The target was a cupin type-2 domain-containing protein with the sequence: MDIYQLSDLMGRRKESGESYLEFLRVPSLSMGVYTLPAGAEDLQEPHTEDEVYYVVHGKARMRIGSDYREISAGSIIFVAANVEHCFCDITEDLTVLVFFAPAEYTHQGGE

The starting binder was a 120-residue nanobody (VHH) with the sequence: QVQLQESGGGLVQAGGSLRLSCAASGSIFSISNMDWDRQAPGKQRELVATIKSYGSTNYADSVKGRFTISRDNAKNTVYLQMNSLKPEDTAVYYCNARQRYPGSRYYDYWGQGTQVTVSS

This is the structural model for those sequences.
């Protein structure tokens, strides 16, 4: 199935109990939906692949390296491979789509 | 950094009950899936019970109907109520917090464990 509905993905993510649900993986890209409630910490570590976030809902600051920017619904954020980043100061529950290109951990030789 | 501290272990007669607690530090508790695992001497660590961040629970077959996992997000604490204890429940019980970040990475934090000994 190559057509997805966000509401279905959000239900699947909630049932899994995980903040991130991967729903698409092919060699050239992977995608997931990621949620964090207001006030939560984002403890993610850098990824070995280039990454794009699309903010569906929410309000926060995004740290990329040493730079901070406010983000909200409609924001599109590129994070290059191996760059430290996080969603910080989350003030409204955050829902984002996450794209990795190529598929997440394609370049990782064991990490 | 997340720290987990188990308590409530001890010595109990077969057929008895214990309640384990695991207190978590930090703001991530409410989004974490919480597990109780156990390890008896000379055996591999095994999953006993899971409670997901949104409340659904799962149990190992060996404890179904006897153990109940619950969580109190206001207190950042997960509990394991252990009833009808058997000598084979003797083990060190470990609390675990896990969650998945974008991609395949998880955080995976363990407590130091609490000993449960069930005498026959």
């Amino acid at each position: 199935m190559d057509i997805y509905q966000l509401s279905d993905l959000m239900g699947r993510r909630k049932e899994s109990g995980e903040s991130y649900l991967e729903f698409l993986r092919v060699p050239s890209l992977s995608m997931g939906v990621y949620t964090l409630p207001a006030g939560a910490e984002d403890l993610q570590e850098p990824h070995t692949e280039d990454e794009v976030y699309y903010v569906v809902h929410g309000k926060a600051r995004m740290r990329i390296g040493s730079d901070y920017r406010e983000i909200s619904a409609g924001s599109i954020i590129f994070v290059a491979a191996n760059v430290e980043h996080c969603f910080c100061d989350i003030t409204e529950d955050l829902t984002v789509l996450v794209f990795f290109a190529p598929a997440e951990y394609t370049h990782q030789g064991g990490e | 950094q997340v720290q987990l501290q188990e308590s409530g272990g001890g010595l109990v007669q077969a057929g008895g009950s214990l309640r384990l607690s695991c207190a978590a530090s930090g703001s991530i508790f409410s989004i974490s899936n919480m597990d109780w695992d156990r390890q008896a001497p000379g055996k591999q660590r095994e999953l006993v019970a899971t409670i997901k961040s949104y409340g659904s629970t799962n149990y190992a077959d060996s404890v179904k109907g006897r153990f109940t996992i619950s969580r109190d997000n206001a207190k950042n604490t997960v509990y394991l109520q252990m009833n009808s204890l058997k000598p084979e429940d003797t083990a060190v019980y470990y609390c675990n917090a896990r969650q998945r970040y974008p991609g395949s990475r998880y955080y995976d934090y363990w407590g130091q464990g609490t000993q449960v000994t069930v005498s026959s």

The site comprised a helix and loop spanning target Lys14 to Ser19, strands bearing Tyr20 and Tyr34, a loop from Pro37 to His47, and the loop residues Glu104 and Tyr105. The binder's CDR2 met the helix, CDR1 reached target Gly17, Pro37 and Leu43, and CDR3 lay across the aromatic strand residues. Numbering is sequential along each chain rather than by an antibody scheme, and all mutations were in the binder. All structures and binding effects were computed, not measured.

## Mutant 1: Lys52Ser

Lys52Ser shortened a CDR2 residue that hydrogen-bonded to the backbone of target Glu15 and Ser16. Applied to the starting design, it was predicted to disfavor binding and was discarded.

The mutant could not be placed reliably on the target. Serine was probably too short to reach the end of the helix, where exposed carbonyls typically suit a lysine amine.

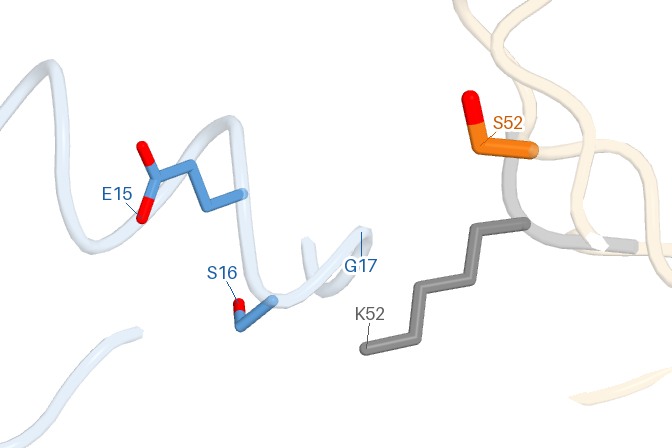
Lys52Ser is shown with the old side chain in gray, the new one in orange, and target Glu15, Ser16 and Gly17 in blue. These views use one predicted model apiece and draw its polar contacts as dashes; a bond that most other predictions lack is treated as absent in the text.

## Mutant 2: Gln99Asn and Ser104Leu

In CDR3, Gln99 hydrogen-bonded to target Gly17 and Ser19, while Ser104 hydrogen-bonded to target Glu104 and touched Tyr105. For the Gln99Asn/Ser104Leu variant, binding was expected to be stronger than the starting design's, and it became the current lead.

Asn99 kept the bonds to target Ser19, and Leu104 gave up those to Glu104 while packing against Arg25 and Tyr105. Elsewhere, binder Ser27 and Arg105 gained polar contacts, whereas Lys52 and Pro102 lost some. Better nonpolar packing by leucine may have helped, but neither mutation was tested alone.

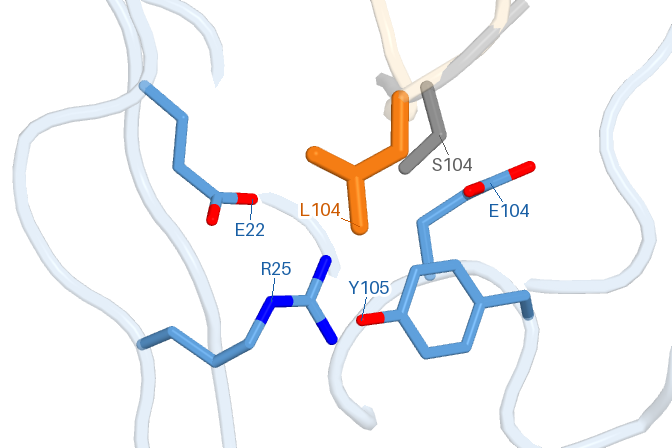
Ser104Leu is shown with target Arg25, Glu104 and Tyr105.

## Mutant 3: Tyr101Arg and Pro102Ile

Tyr101 of CDR3 rested against target Gln44, and Pro102 sat among target Tyr20, Tyr34, Gln44 and Phe100. Computationally, the binder carrying Tyr101Arg and Pro102Ile bound very unfavorably compared with the current lead, which was retained.

No dependable model of the complex emerged. A charge beside the aromatic patch, loss of proline's backbone restraint, or both could have been responsible.

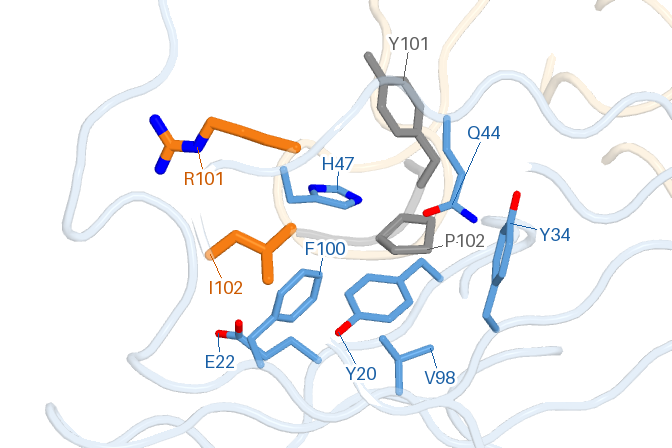
Tyr101Arg and Pro102Ile are overlaid on the lead's pose near target Tyr20, Tyr34, Gln44 and Phe100.

## Mutant 4: Lys52Arg and Ser53Arg

Lys52 and Ser53 of CDR2 hydrogen-bonded to the target backbone at Glu15 and Gly17, respectively. When Lys52Arg and Ser53Arg were assessed, the binder was predicted to underperform the current lead, and both were dropped.

The arginines touched target Ser16 and Gly17 but made neither backbone bond, and binder Arg105 lost its salt bridge. Arg53 also lay close to target Arg13, suggesting that charge repulsion added to the cost.

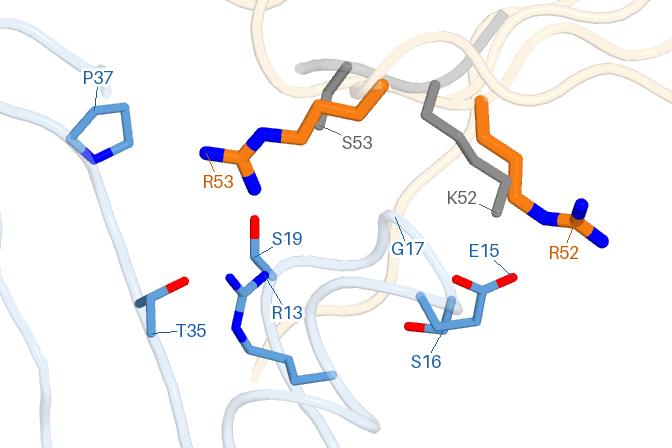
Lys52Arg and Ser53Arg are shown with target Arg13, Glu15, Ser16 and Gly17.

## Mutant 5: Tyr54Phe and Gly103Asp

Tyr54 of CDR2 lay against target Lys14, while Gly103 of CDR3 only grazed target Tyr20, Phe100 and Glu104. Judged against the current lead, Tyr54Phe with Gly103Asp conferred greatly diminished predicted binding, and the pair was not kept.

The binding geometry was uncertain. Aspartate may have crowded the loop and been repelled by target Glu104, although loss of the tyrosine hydroxyl could also have contributed.

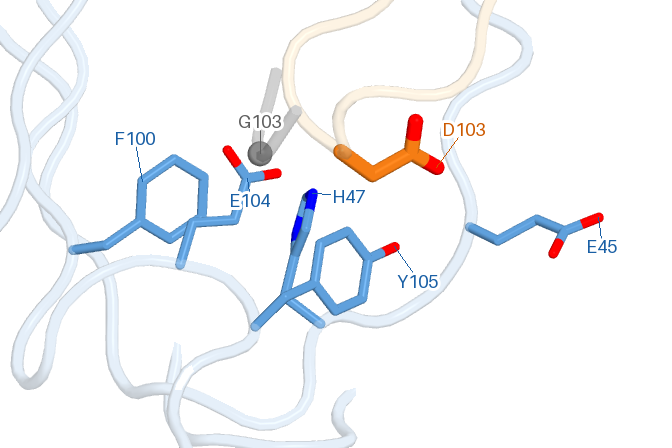
Gly103Asp is shown with target His47, Phe100 and Glu104.

## Mutant 6: Arg105Gln

Arg105 of CDR3 formed a salt bridge with target Glu104. Bearing the Arg105Gln substitution, the binder was predicted to bind more strongly, and this mutant became the current lead.

Gln105 hydrogen-bonded to the backbone of target Glu45 and Pro46 and to His47, while packing against Glu45 and His47. A neutral amide can both donate and accept hydrogen bonds, and its fit to this loop apparently outweighed the lost salt bridge.

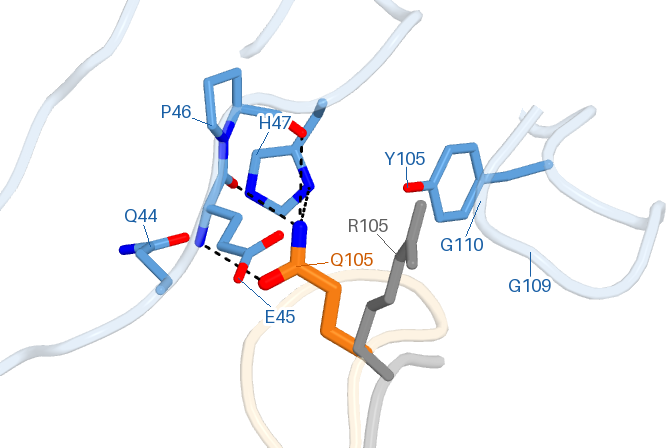
Arg105Gln is shown with target Glu45, Pro46 and His47.

## Mutant 7: Ser27Asp and Leu104Pro

Ser27 of CDR1 hydrogen-bonded to target Glu41, and Leu104 of CDR3 leaned on target Tyr105. Applied to the current lead, Ser27Asp and Leu104Pro strongly disfavored modelled binding and were discarded.

The new contacts could not be assigned with confidence. Aspartate would have faced another carboxylate, and proline may have distorted CDR3 while offering less packing surface.

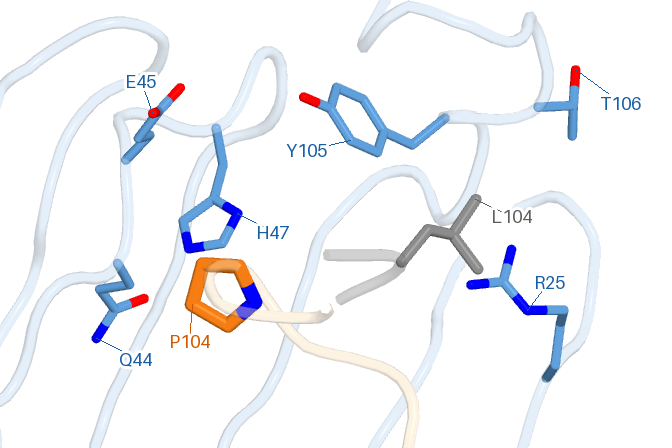
Leu104Pro is overlaid on the lead's pose near target Arg25, His47 and Tyr105.

## Mutant 8: Ser27Trp and Gln105His

Binder Ser27 bonded to target Glu41, and binder Gln105 to target Glu45, Pro46 and His47. For the Ser27Trp/Gln105His variant, binding was expected to be much weaker than the current lead's, so the lead stood.

Trp27 lay against target Leu43 without the Glu41 bond, and His105 only brushed the loop that glutamine had held. Binder Asn99 gained packing against target Glu18 and Ser19, but this seemingly could not offset the hydrogen bonds lost at both mutated positions.

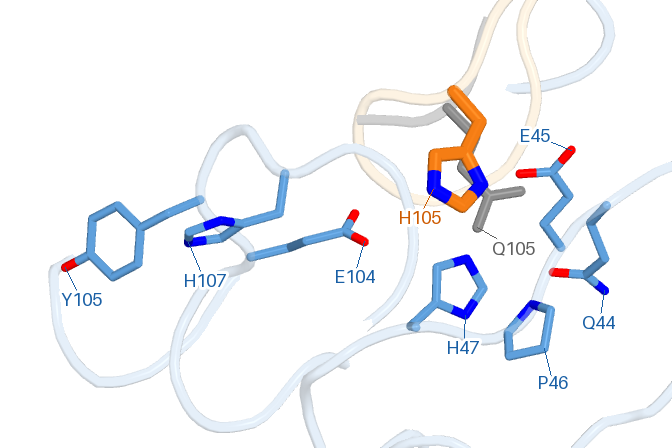
Gln105His is shown with target Glu45, Pro46, His47 and Glu104.

## Mutant 9: Arg100Ser and Gly103Pro

In CDR3, Arg100 lay along target Glu18 and Tyr20, and Gly103 made marginal contact with target Tyr20 and Phe100. Computationally, the binder carrying Arg100Ser and Gly103Pro bound far less favorably than the current lead and was set aside.

Its position on the target was unresolved. Serine probably removed the packing of a long side chain, and proline may have excluded a backbone conformation open to glycine.

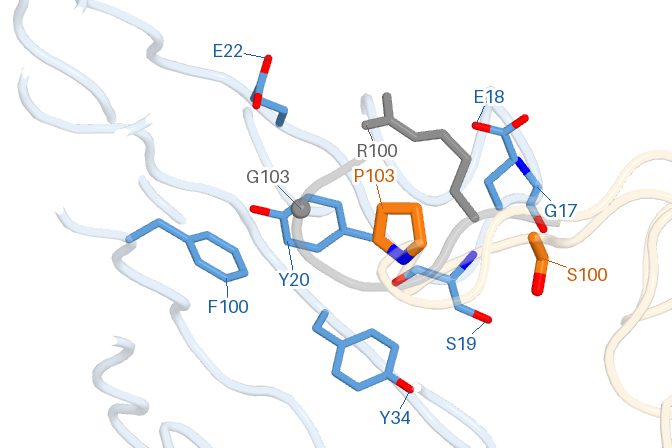
Arg100Ser and Gly103Pro are overlaid on the lead's pose near target Glu18, Tyr20 and Phe100.

## Mutant 10: Asn33Asp and Gln105Asn

Asn33 of CDR1 touched target Gly17 and hydrogen-bonded to its backbone, while binder Gln105 engaged target Glu45 through His47. On assessment of Asn33Asp with Gln105Asn, the binder fell far short of the current lead in predicted binding, and neither was adopted.

No reliable pose was obtained. Aspartate would have brought negative charge near target Glu18, and asparagine, a methylene shorter than glutamine, may not have reached the His47 loop.

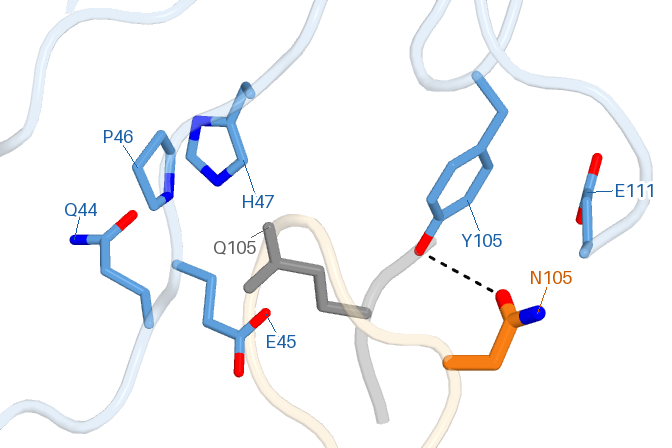
Gln105Asn is shown with target Gln44, Glu45, Pro46 and His47.

## Mutant 11: Asn33Ile and Tyr101Leu

Binder Asn33 bonded to the backbone of target Gly17, and binder Tyr101 contacted target Tyr34, Leu43 and Gln44. Judged against the current lead, Asn33Ile with Tyr101Leu conferred improved predicted binding, and both were carried forward.

Ile33 packed against target Gly17 and Glu18 without the hydrogen bond, and Leu101 kept only the Leu43 contact. Binder Pro102 also lost contact with target Val98 and Phe100. These contacts did not readily explain the gain, though aliphatic side chains may have been less costly to remove from water.

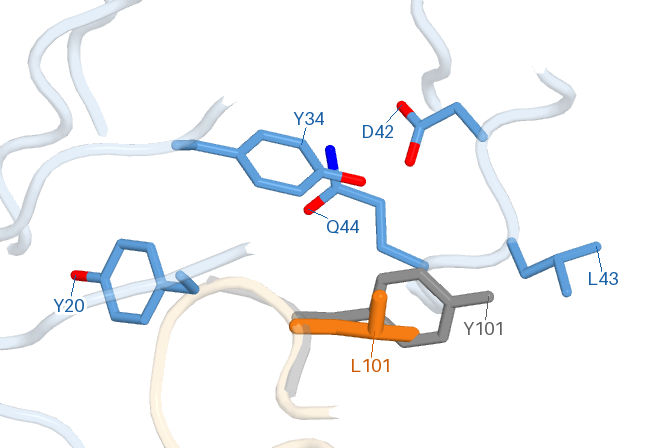
Tyr101Leu is shown with target Tyr34, Leu43 and Gln44.

## Mutant 12: Ile31Arg and Leu104Arg

Ile31 of CDR1 rested on target Pro37, and Leu104 of CDR3 on target Glu104 and Tyr105. Bearing Ile31Arg and Leu104Arg, the binder was predicted to bind less strongly than the current lead and was not retained.

Arg31 hydrogen-bonded to the backbone of target Glu41, whereas Arg104 scarcely met the target. Binder Tyr54 switched its hydrogen bond from target Lys14 to Arg13, and binder Asn99 gained packing. The nonpolar contacts lost at the mutated positions were probably worth more than these gains.

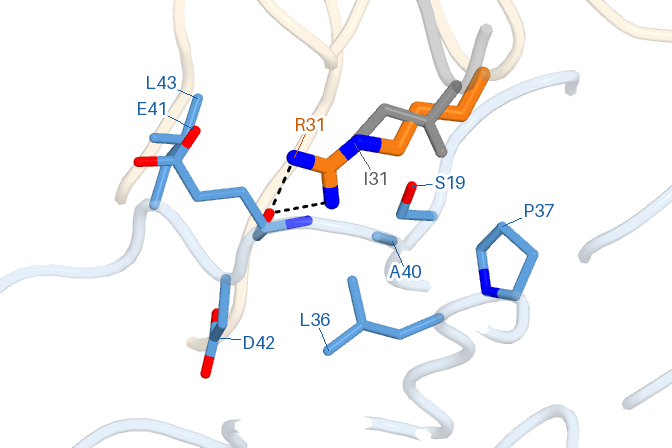
Ile31Arg is shown with target Pro37, Glu41 and Leu43.

## Mutant 13: Ile28Val

Ile28 of CDR1 made a hydrophobic contact with target Leu43. Applied to the current lead, Ile28Val was roughly binding-neutral in the prediction, and isoleucine was kept.

Val28 still touched target Leu43, suggesting that isoleucine's extra carbon contributed little.

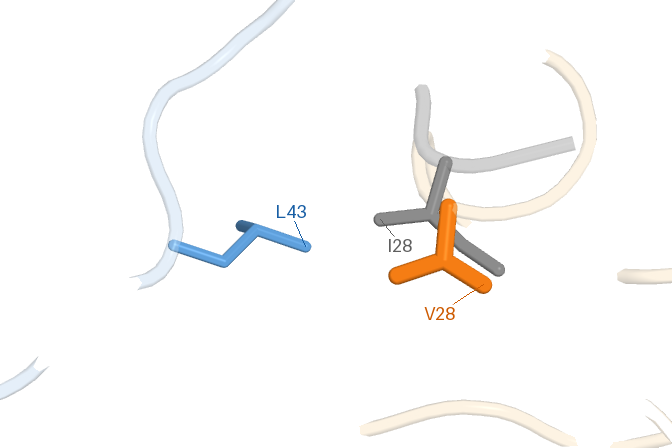
Ile28Val is shown with target Leu43.

## Mutant 14: Pro102Tyr and Gln105Met

Binder Pro102 nestled against target Tyr20, Tyr34 and Gln44. Binder Gln105 now touched target Gln44, Glu45 and His47 and bonded to the Glu45 backbone. For the Pro102Tyr/Gln105Met variant, expected binding was far weaker than the current lead's, and both mutations were dropped.

The complex could not be modelled with confidence. Tyrosine may have been too large for proline's niche, and methionine lacked glutamine's hydrogen-bonding amide.

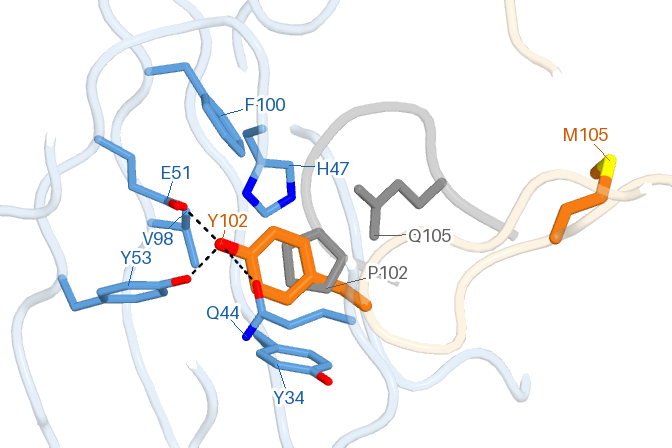
Pro102Tyr and Gln105Met are shown with target Tyr34, Gln44, His47 and Phe100.

## Mutant 15: Tyr54Phe and Gly103Ser

Binder Tyr54 touched target Lys14 and bonded to its backbone, while binder Gly103 skimmed target Tyr20, His47, Phe100 and Glu104. Computationally, the binder carrying Tyr54Phe and Gly103Ser bound unfavorably compared with the current lead, which remained in place.

Phe54 kept the packing but lost the hydrogen bond. Ser103 bonded to target His47 and packed against Phe100 and Glu104, yet binder Arg100 lost its packing with target Tyr20. The missing hydroxyl, a shift in CDR3, or both may have outweighed the new contacts.

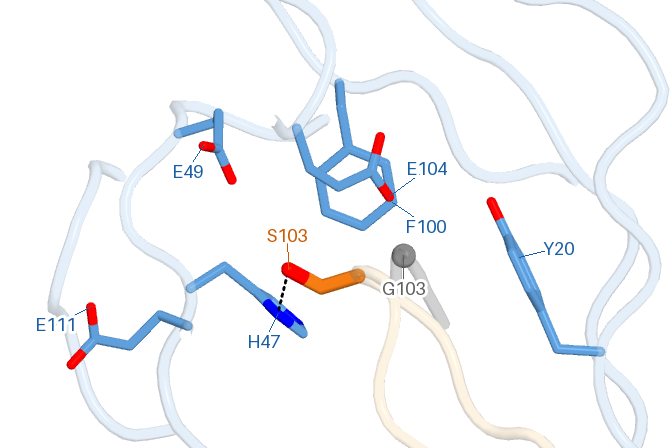
Gly103Ser is shown with target Tyr20, His47, Phe100 and Glu104.

## Mutant 16: Leu101Arg and Pro102Tyr

In CDR3, Leu101 touched target Leu43, and Pro102 touched target Tyr20, Tyr34 and Gln44. When Leu101Arg and Pro102Tyr were assessed, the binder was predicted to underperform the current lead by a wide margin and was discarded.

No trustworthy pose was found. Added charge and bulk at adjacent nonpolar positions plausibly disrupted the loop's fit, but the pair could not separate these effects.

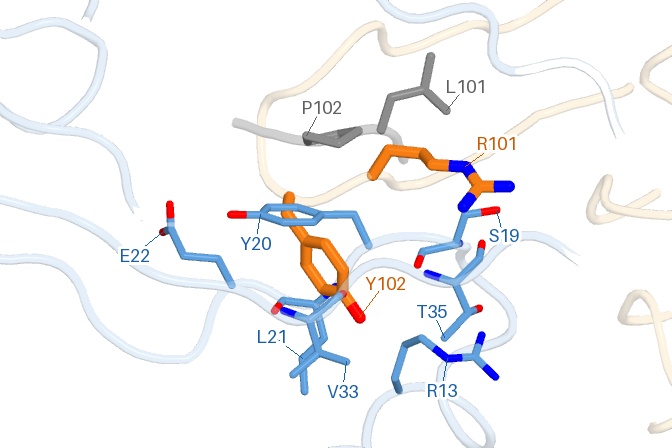
Leu101Arg and Pro102Tyr are overlaid on the lead's pose near target Ser19, Tyr20 and Glu22.

## Mutant 17: Leu101Arg

Leu101Arg alone replaced the CDR3 leucine that lay against target Leu43. Judged against the current lead, it conferred sharply diminished predicted binding and was not kept.

The contacts were again uncertain, but a charged group was probably ill suited to this nonpolar spot. Arginine here could therefore have accounted for much of the loss in mutants 3 and 16, leaving the cost of replacing binder Pro102 unresolved.

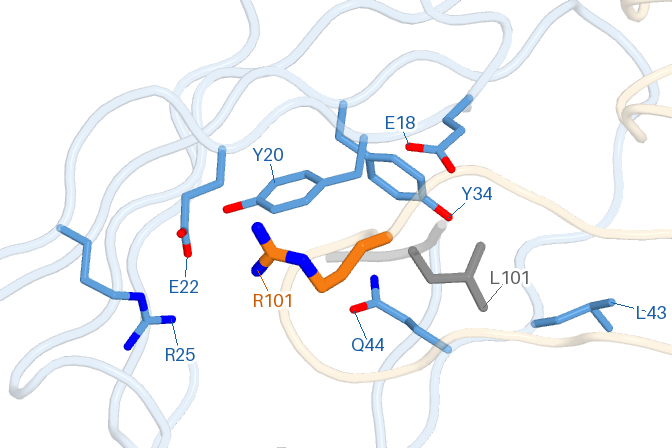
Leu101Arg is overlaid on the lead's pose near target Tyr20, Tyr34, Leu43 and Gln44.

## Final design and target preferences

The best design was mutant 11, with the sequence: QVQLQESGGGLVQAGGSLRLSCAASGSIFSISIMDWDRQAPGKQRELVATIKSYGSTNYADSVKGRFTISRDNAKNTVYLQMNSLKPEDTAVYYCNARNRLPGLQYYDYWGQGTQVTVSS

It carried Asn33Ile, Gln99Asn, Tyr101Leu, Ser104Leu and Arg105Gln. Its predicted binding was far better than the starting design's, and its interface was modelled with moderate confidence.

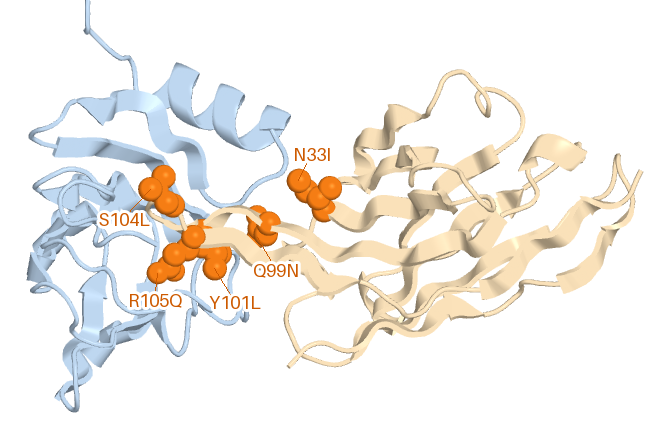
The final complex is shown with the target in pale blue, the binder in pale orange, and side chains differing from the start as orange spheres.

The predictions favored an interface carried largely by CDR3. Binder Asn99 and Arg100 followed the target segment from Glu18 to Tyr20, Leu101 met target Leu43, Pro102 sat against target Tyr20 and Tyr34, and Leu104 covered target Tyr105. In CDR1, aliphatic residues at 28, 31 and 33 supplied packing, with valine serving about as well as isoleucine at 28. Binder Lys52, Tyr54 and Gln105 hydrogen-bonded to the target backbone, and Ser27 to target Glu41.

Single mutations gave the firmest predicted preferences: glutamine over arginine at binder position 105, leucine over arginine at 101, and lysine over serine at 52. Paired mutations argued more tentatively for keeping Arg100, Pro102, Gly103 and Gln105, and for avoiding aspartate at 27, 33 and 103, arginine at 31, 53 and 104, and proline at 103 and 104. Although the site was rich in glutamate, the predictions favored compact nonpolar packing and well-placed hydrogen bonds over added charge of either sign.